The target is a DUF3558 domain-containing protein from Actinokineospora, or possibly one domain of it: MKSRNPRLALAAAAIAAATIASACSTGTQGVAVPAPGHESANTTTEPRSTTKQPPKTSVSNSGGLAKLDPCDALTPAGKSQLGLTGEGVPDDLGSGRSCVWKQRVQEDLYHYGITLYDKSGLKDLPDDLNKRELPPINGREAVQIPSLVGGSCSVNVAVTEKSNAMALVVAGANRAKACELALSLAEAFEPQLP

The starting design is an 80-residue minibinder: MKLSEEEKKIVFLIIAQIMINNDDSEEIRKDLKELKEKAKKLDLTDDIYKAIKEFGLKHPHIGAQLYYNFKAKIDNLESQ

The two are predicted to dock like this:
């Protein structure tokens, strides 16, 4: 009865299901447009529109966390696995960029939040938080922080040395459930992190 | 939106709990005390959220915990 276990860490299997993206790329919509970096930016419409081949696959790990919208960090498969429906609602905390989904569970309205901290890493979390190290989530360092306020808990996942992504769940008064769900939420969004 | 007395109590209880849990950090306790005093003067829920977000610029994780615990209780009250 004691060891609850790392089956949740094995929800890494859910990651595999998230790769069914077969429908999303219908498009090679014409590739004549230059890529973002172009100086273009100063392309003030000069005849520089000569088609320089745009780099279609420059998304290879370059954008950094700041280019991810937290409301896009859950795929439809991840939402379904968590039982979430509907669109997330963006929220800007000032200190981090957030998106929140809500789920009615009997008398409680659970909140699932993804907050992206573009300029704060795990080592910047205060020492006086009740942090617990977790096994890595797909190779990323992760900590669990149960909140002593109500039934909430976060799981924070390293993105770079100076950035992190937080799953924060408020589950009514049930902190243990919040920690379980925060881990599941972090596992669901980790594949979308740069 | 106007803050009800129940909503004011929720904010103050959450702040008090966080202050107890950060008893050994004078800076955090001082900033929470200032937030509590500011919140006593506010009548609108949006102004409370703004004050919490301003606190969260200095204390991002604690600020987020305060924000979403308050929001979850308010949203639940309003959706009943």
């Amino acid at each position: 009865m004691k060891s609850r276990n790392p089956r949740l860490a094995l929800a890494a299997a859910a990651i595999a299901a998230a790769t069914i993206a077969s429908a999303c790329s219908t498009g090679t919509q014409g590739v004549a447009v230059p890529a973002p970096g172009h100086e273009s930016a100063n392309t003030t419409t000069e005849p520089r529109s000569t088609t320089k081949q745009p780099p279609k696959t420059s998304v290879s790990n370059s954008g950094g966390l700041a280019k991810l919208d937290p409301c896009d960090a859950l795929t439809p498969a991840g939402k379904s696995q968590l039982g979430l429906t509907g669109e997330g609602v963006p929220d800007d905390l000032g200190s981090g960029r957030s998106c929140v989904w809500k789920q009615r569970v009997q008398e409680d309205l659970y909140h699932y939040g993804i907050t992206l901290y573009d300029k704060s890493g795990l080592k910047d979390l205060p020492d006086d938080l009740n942090k617990r190290e977790l096994p890595p989530i797909n190779g990323r360092e992760a900590v669990q922080i149960p909140s002593l306020v109500g039934g909430s808990c976060s799981v924070n996942v390293a993105v770079t040395e100076k950035s992190n992504a937080m799953a924060l769940v408020v589950a009514g008064a049930n902190r243990a459930k919040a920690c379980e769900l925060a881990l599941s939420l972090a596992e669901a969004f980790e594949p979308q992190l740069p | 939106m106007k803050l009800s007395e129940e909503e004011k109590k929720i904010v103050f209880l959450i702040i008090a709990q966080i202050m107890i849990n950060n008893d050994d950090s004078e800076e955090i306790r001082k900033d929470l005390k200032e937030l509590k005093e500011k919140a006593k003067k506010l009548d609108l829920t949006d102004d409370i959220y703004k004050a919490i977000k301003e606190f969260g610029l200095k204390h991002p994780h604690i600020g987020a915990q305060l924000y979403y615990n308050f929001k979850a209780k308010i949203d639940n009250l309003e959706s009943q």

The site is a set of target strands and their flanking loops. Binder helix 4 lies across it, with H61 against target L125, L129 and I145, Y68 against target L93 and V100, and D75 paired with target K102. Binder helix 1 meets the target loop carrying L148 and V149, while helix 3 meets target D91 through S95.

The structures and binding effects here are all model predictions, so experiments might show something different. Each design mutates the baseline, the best binder so far, which is initially the starting design.

## Design 1: Q65T and Y68V

Do Q65T and Y68V improve binding to the target? No, they make predicted binding much worse. In helix 4, binder Y68 rests on target L93 and V100 and hydrogen bonds to S98. Valine meets target L168 instead, and the binder shifts. Position 65 makes only light contact either way. Losing the ring and hydroxyl plausibly matters, though neither mutation is tested alone. The baseline stays.

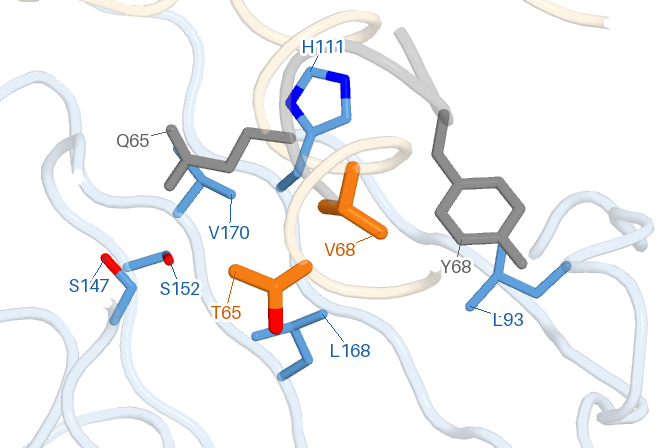
Y68V and Q65T near target L93, S147 and L168, with the old binder laid onto the new pose, old side chains in gray, new ones in orange and target residues in blue. The close-ups each come from a single predicted structure, whose polar contacts are dashed; only those that persist from model to model count as bonds in the text.

## Design 2: N21L and H61R

Would N21L and H61R disrupt binding? Yes, modelled binding is severely disrupted, and both are dropped. Binder H61 nestles among target L125, L129 and I145 and hydrogen bonds to S154. Arginine keeps only the L125 contact, suggesting that a compact ring suits this largely nonpolar patch better than a long, charged chain. In helix 1, N21L gives up target L148, and the binder moves.

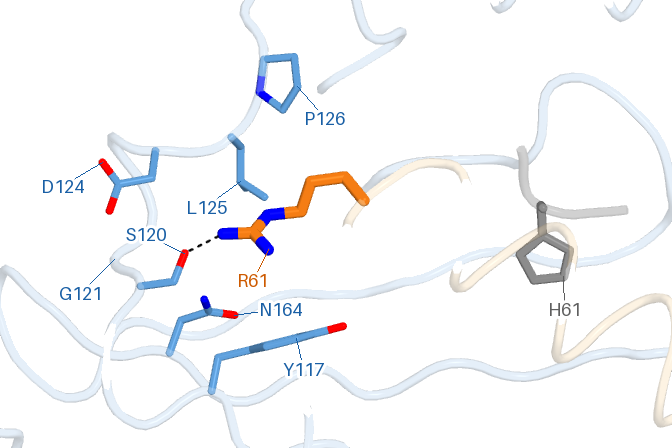
H61R near target Y117, D124 and L125, with the old binder overlaid on the new pose.

## Design 3: S25L and A72Q

Is binding lost with S25L and A72Q? Yes, predicted binding declines sharply, so the baseline stands. Binder S25, in a loop, only grazes target D128, while A72 in helix 4 sits against target H111 and V170. Glutamine may be too large there, but the mutant cannot be placed reliably, leaving the cause uncertain.

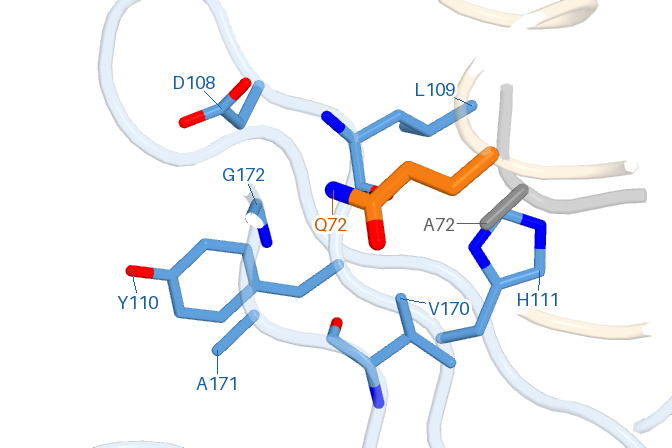
A72Q with target L109, H111 and V170.

## Design 4: N21W and N22K

What consequence do N21W and N22K have for binding? It is predicted to become weaker, and neither is kept. In helix 1, binder N21 leans on target L148, whereas tryptophan finds no lasting partner. Position 22 trades a faint contact with target D128 for one with A173. The added bulk appears to bring no useful packing.

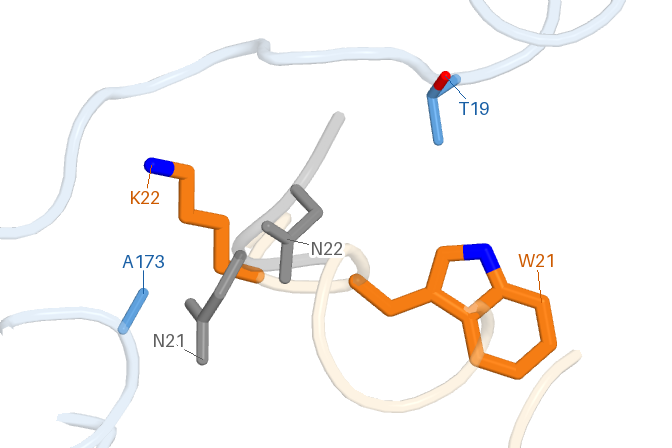
N21W and N22K with target T19 and A173, the old binder overlaid on the new pose.

## Design 5: A72R and D75W

Do A72R and D75W improve binding? No, computed binding is far worse, and the baseline remains. Tryptophan removes the carboxylate with which binder D75 forms a salt bridge to target K102 and a hydrogen bond to H111. Arginine adds bulk and positive charge where alanine fits against target H111 and V170. Either could hurt, and no dependable bound structure emerges to tell them apart.

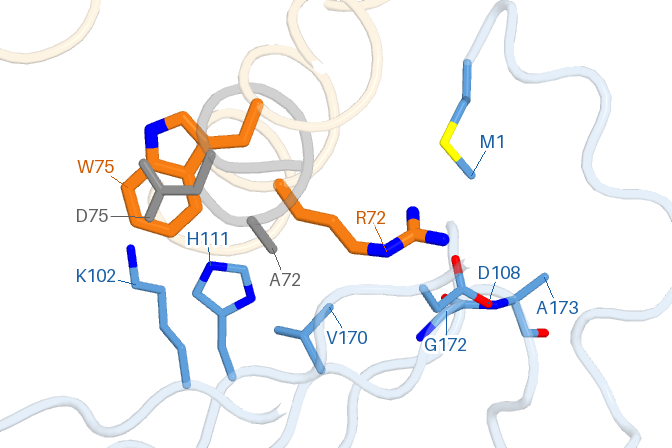
D75W and A72R with target K102, D108, H111 and V170.

## Design 6: K71H and D75W

Would K71H and D75W disrupt binding? Yes, a large loss is predicted, with no trustworthy placement of the binder. Both are discarded. Binder K71 touches target H111 but lies near the like-charged K102. Histidine might ease that repulsion, yet D75W again removes the salt bridge. The shared outcome suggests that aspartate matters here, although D75W is never tried alone.

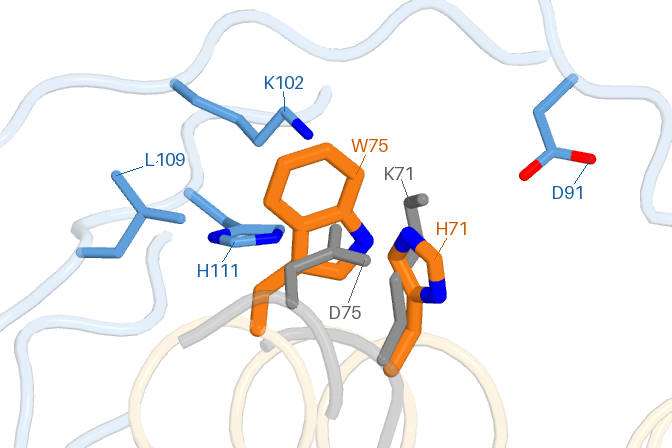
D75W and K71H laid onto the earlier pose, beside target D91, K102 and H111.

## Design 7: Q17I and P60N

Is binding lost with Q17I and P60N? Yes, modelled binding declines steeply, leaving the baseline unchanged. Binder position 17 contacts target V149 either way. In helix 4, P60 lies against target S95 and Y117; asparagine keeps Y117 and hydrogen bonds to S95. However, the binder shifts, and its K53 loses a hydrogen bond to the target D92 backbone. Proline's rigidity may help seat the helix.

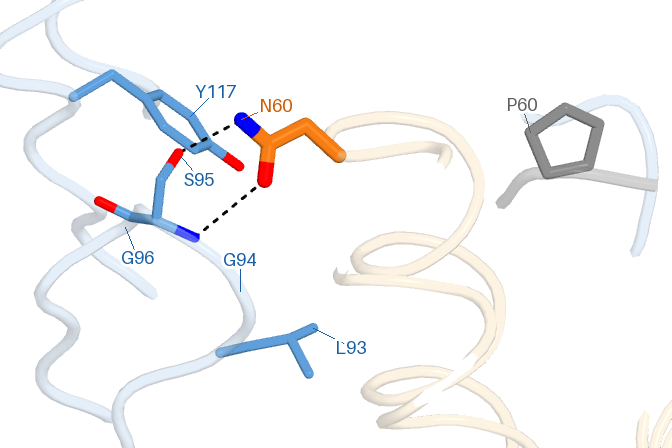
P60N near target G94, S95 and Y117, with the old binder overlaid on the new pose.

## Design 8: M1G and G56S

What consequence do M1G and G56S have for binding? Predicted binding becomes stronger, and both enter the baseline. Binder position 1 has no stable contact before or after. In helix 3, S56 brushes target L93 as well as the S95 that glycine skims. The clearer gains lie elsewhere: binder I18 and N22 settle against target L148, and binder N21 hydrogen bonds to its backbone. Contacts at the mutated positions do not explain this.

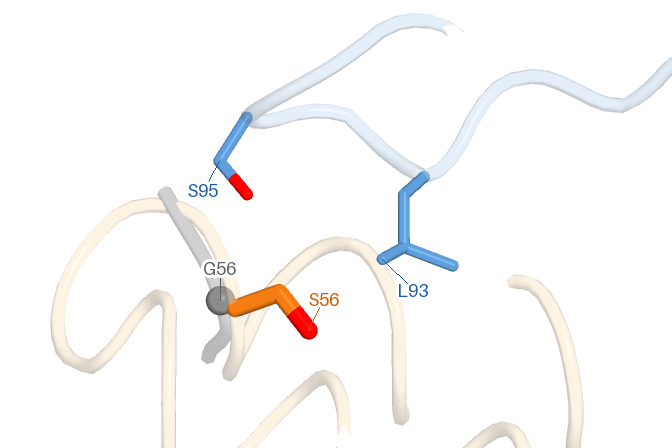
G56S with target L93 and S95.

## Design 9: Q17A and S56R

Do Q17A and S56R improve binding? No, they make predicted binding much worse, and neither carries forward. Binder Q17 lightly touches target L148, V149 and G150, and binder S56 has similarly slight contacts with target L93 and S95. Position 56 may have room for glycine or serine but not arginine. With the mutant's placement unresolved, that remains a guess.

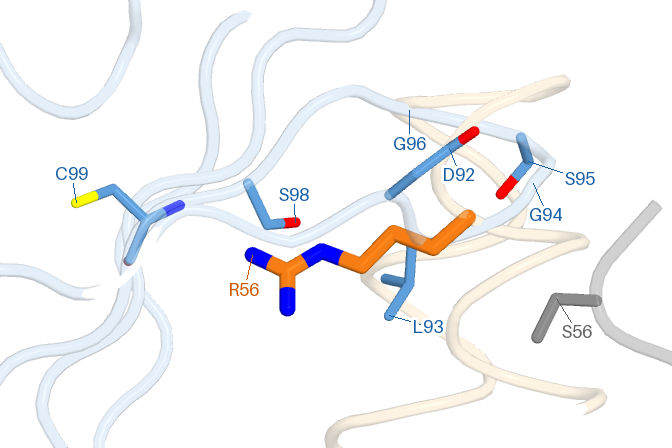
S56R laid onto the earlier pose, near target D92, L93, G94 and S95.

## Design 10: S25R and N69V

Would S25R and N69V disrupt binding? Yes, computed binding weakens, so the baseline holds. Binder R25 turns a glancing contact with target D128 into a salt bridge. In helix 4, however, N69V keeps target V149 while losing V170 and the hydrogen bond to S152, which valine's side chain cannot make. Helix 1 also loses contacts with target L148. The new charge pair apparently cannot offset these losses.

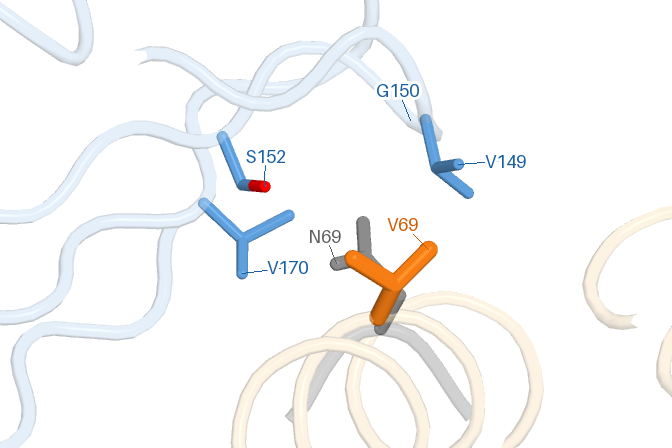
N69V with target V149, G150, S152 and V170.

## Design 11: I18M and K53L

Is binding lost with I18M and K53L? Yes, it is predicted to decline greatly, and both are dropped. In helix 3, binder K53 forms a salt bridge with target D91 and a hydrogen bond to the D92 backbone. Leucine retains only packing against target L93, suggesting that this acidic stretch prefers a positive partner. I18M may also contribute, since it keeps target V149 but loses L148.

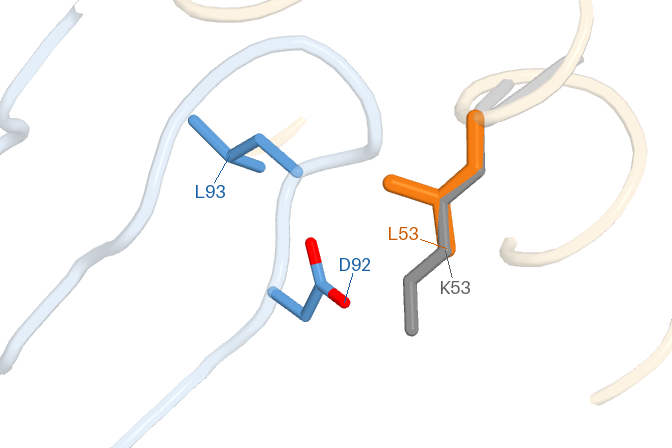
K53L near target D92 and L93, with the old binder overlaid on the new pose.

## Design 12: S56G and A64L

What consequence do S56G and A64L have for binding? Modelled binding becomes far weaker, with no reliable bound arrangement, and the baseline stays. S56G restores the starting glycine. Binder A64, in helix 4, sits just within reach of target L93, Y117, M166 and L168. Since the starting design docks with G56, crowding by leucine is a plausible but unconfirmed explanation.

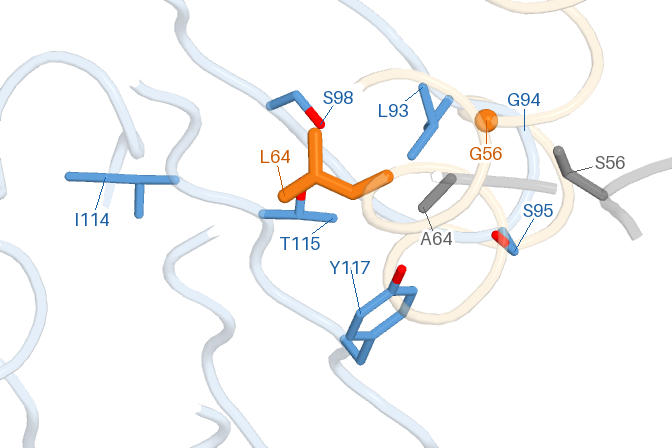
A64L and S56G laid onto the earlier pose, near target L93, S95, T115 and Y117.

## Design 13: I62Y and N69L

Do I62Y and N69L improve binding? No, predicted binding is much worse, and neither is kept. In helix 4, I62Y keeps target L129, adds P126 and hydrogen bonds to D128, but leaves L148. N69L loses target V149 and V170 and touches S152 without bonding to it. Helix 1 also loses contacts with the target's L148 loop. As with N69V, the missing polar group may be part of the cost.

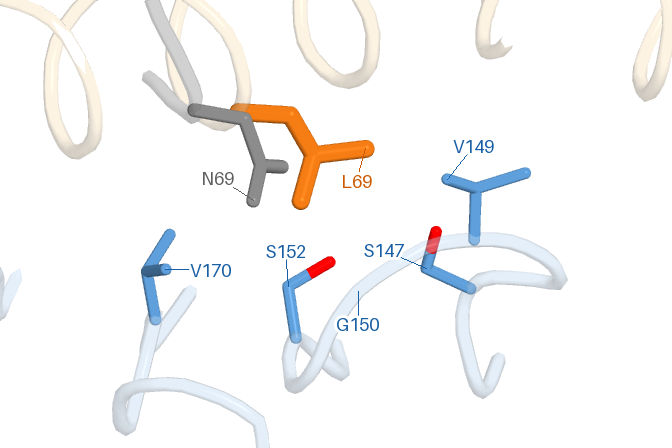
N69L with target S147, V149, S152 and V170.

## Design 14: K2P and Y67S

Would K2P and Y67S disrupt binding? No, they enhance predicted binding, and both join the baseline. In helix 4, binder Y67 lies against target D91 and L93 and hydrogen bonds to D91, while serine only skims them. Binder P2 grazes target R7, where lysine has no steady partner.

The interface now extends to the target's N-terminal helix: the binder's G1 backbone hydrogen bonds to target R7, and binder E7 bonds to target N5 and rests on L8. These gains may outweigh helix 1's lost contacts with target L148 and V149, but neither mutation can be credited alone.

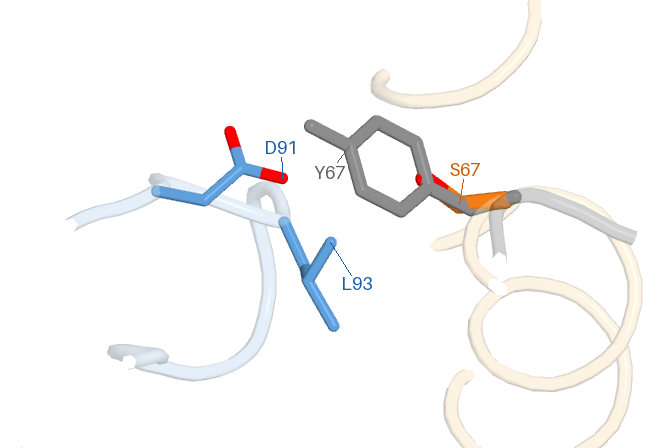
Y67S near target D91 and L93, with the old binder overlaid on the new pose.

## Design 15: K71R and L77A

Is binding lost with K71R and L77A? Yes, computed binding falls sharply, and the baseline stands. Binder K71 now forms a salt bridge with target D91, which arginine fails to keep despite its matching charge. Further along helix 4, L77 rests on target A11 and bonds through its backbone to R7; alanine does neither. Binder G1 and E7 also lose their target partners. Both mutations could contribute.

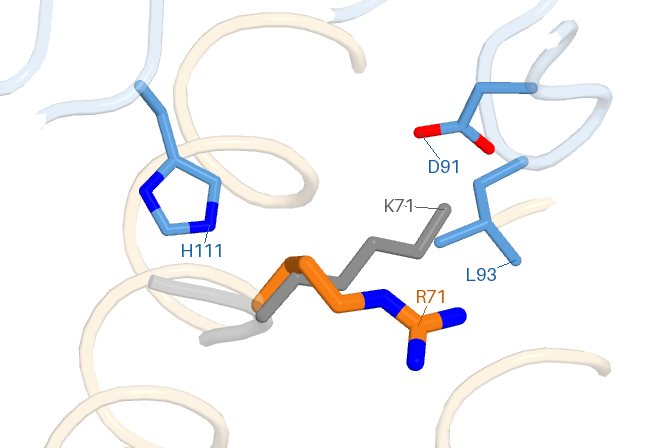
K71R with target D91, L93 and H111.

## Design 16: V11I and L77A

What consequence do V11I and L77A have for binding? It is predicted to become weaker, and neither is retained. In helix 1, V11I loses a faint contact with target L8, while L77A again gives up target R7 and A11. The binder shifts, regaining contacts with target L148 and V149 as its own G1 and E7 come away. That repeated loss suggests leucine helps hold the target's N-terminal helix, though L77A is never isolated.

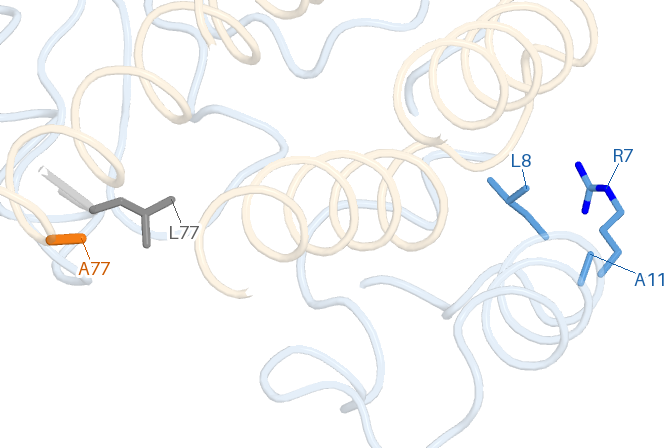
L77A with target R7, L8 and A11.

## The final design

Design 14 is the best overall. It carries M1G, K2P, G56S and Y67S, has a confidently modelled interface, and is predicted to bind far better than the start: GPLSEEEKKIVFLIIAQIMINNDDSEEIRKDLKELKEKAKKLDLTDDIYKAIKEFSLKHPHIGAQLSYNFKAKIDNLESQ

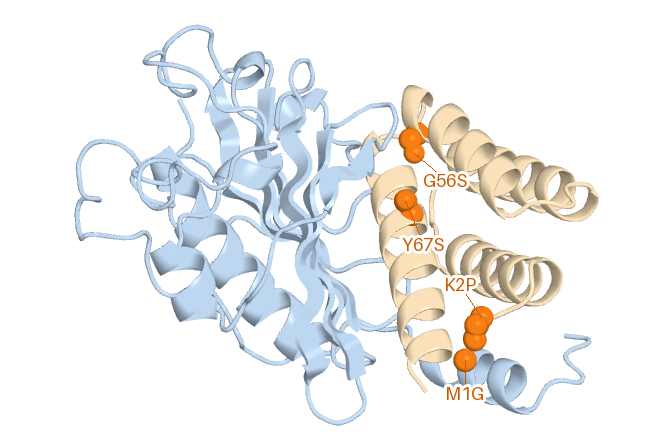
The whole final complex, with the target in pale blue, the binder in pale orange and side chains that differ from the start as orange spheres.

## What does this target want from a binder?

The predictions favor a helix 4 that combines close packing with well-placed polar groups. Because mutations come in pairs, preferences at single positions are inferences. The compact ring of binder H61 fits among target L125, L129 and I145 while bonding to S154. The aromatic Y68 covers target L93, V100 and L168 and bonds to S98 and T115. The amide of binder N69 meets target S152, and rigid P60 rests on target S95. Charges are matched too: binder K53 with target D91 or D92, binder K71 with target D91, and binder D75 with target K102.

Around this core, the predictions favor nonpolar binder residues such as I18 and M19 at the target's L148 and V149 loop, and binder I10, I14 and L77 against the target's N-terminal helix. Serine is accommodated at binder positions 56 and 67.

They disfavor designs that put bulky side chains at binder positions 56, 64 or 72, make 53, 69 or 75 nonpolar, shrink Y68 or L77, or replace H61 or K71 with arginine. A new hydrogen bond or salt bridge does not ensure better predicted binding when established contacts are lost along with it.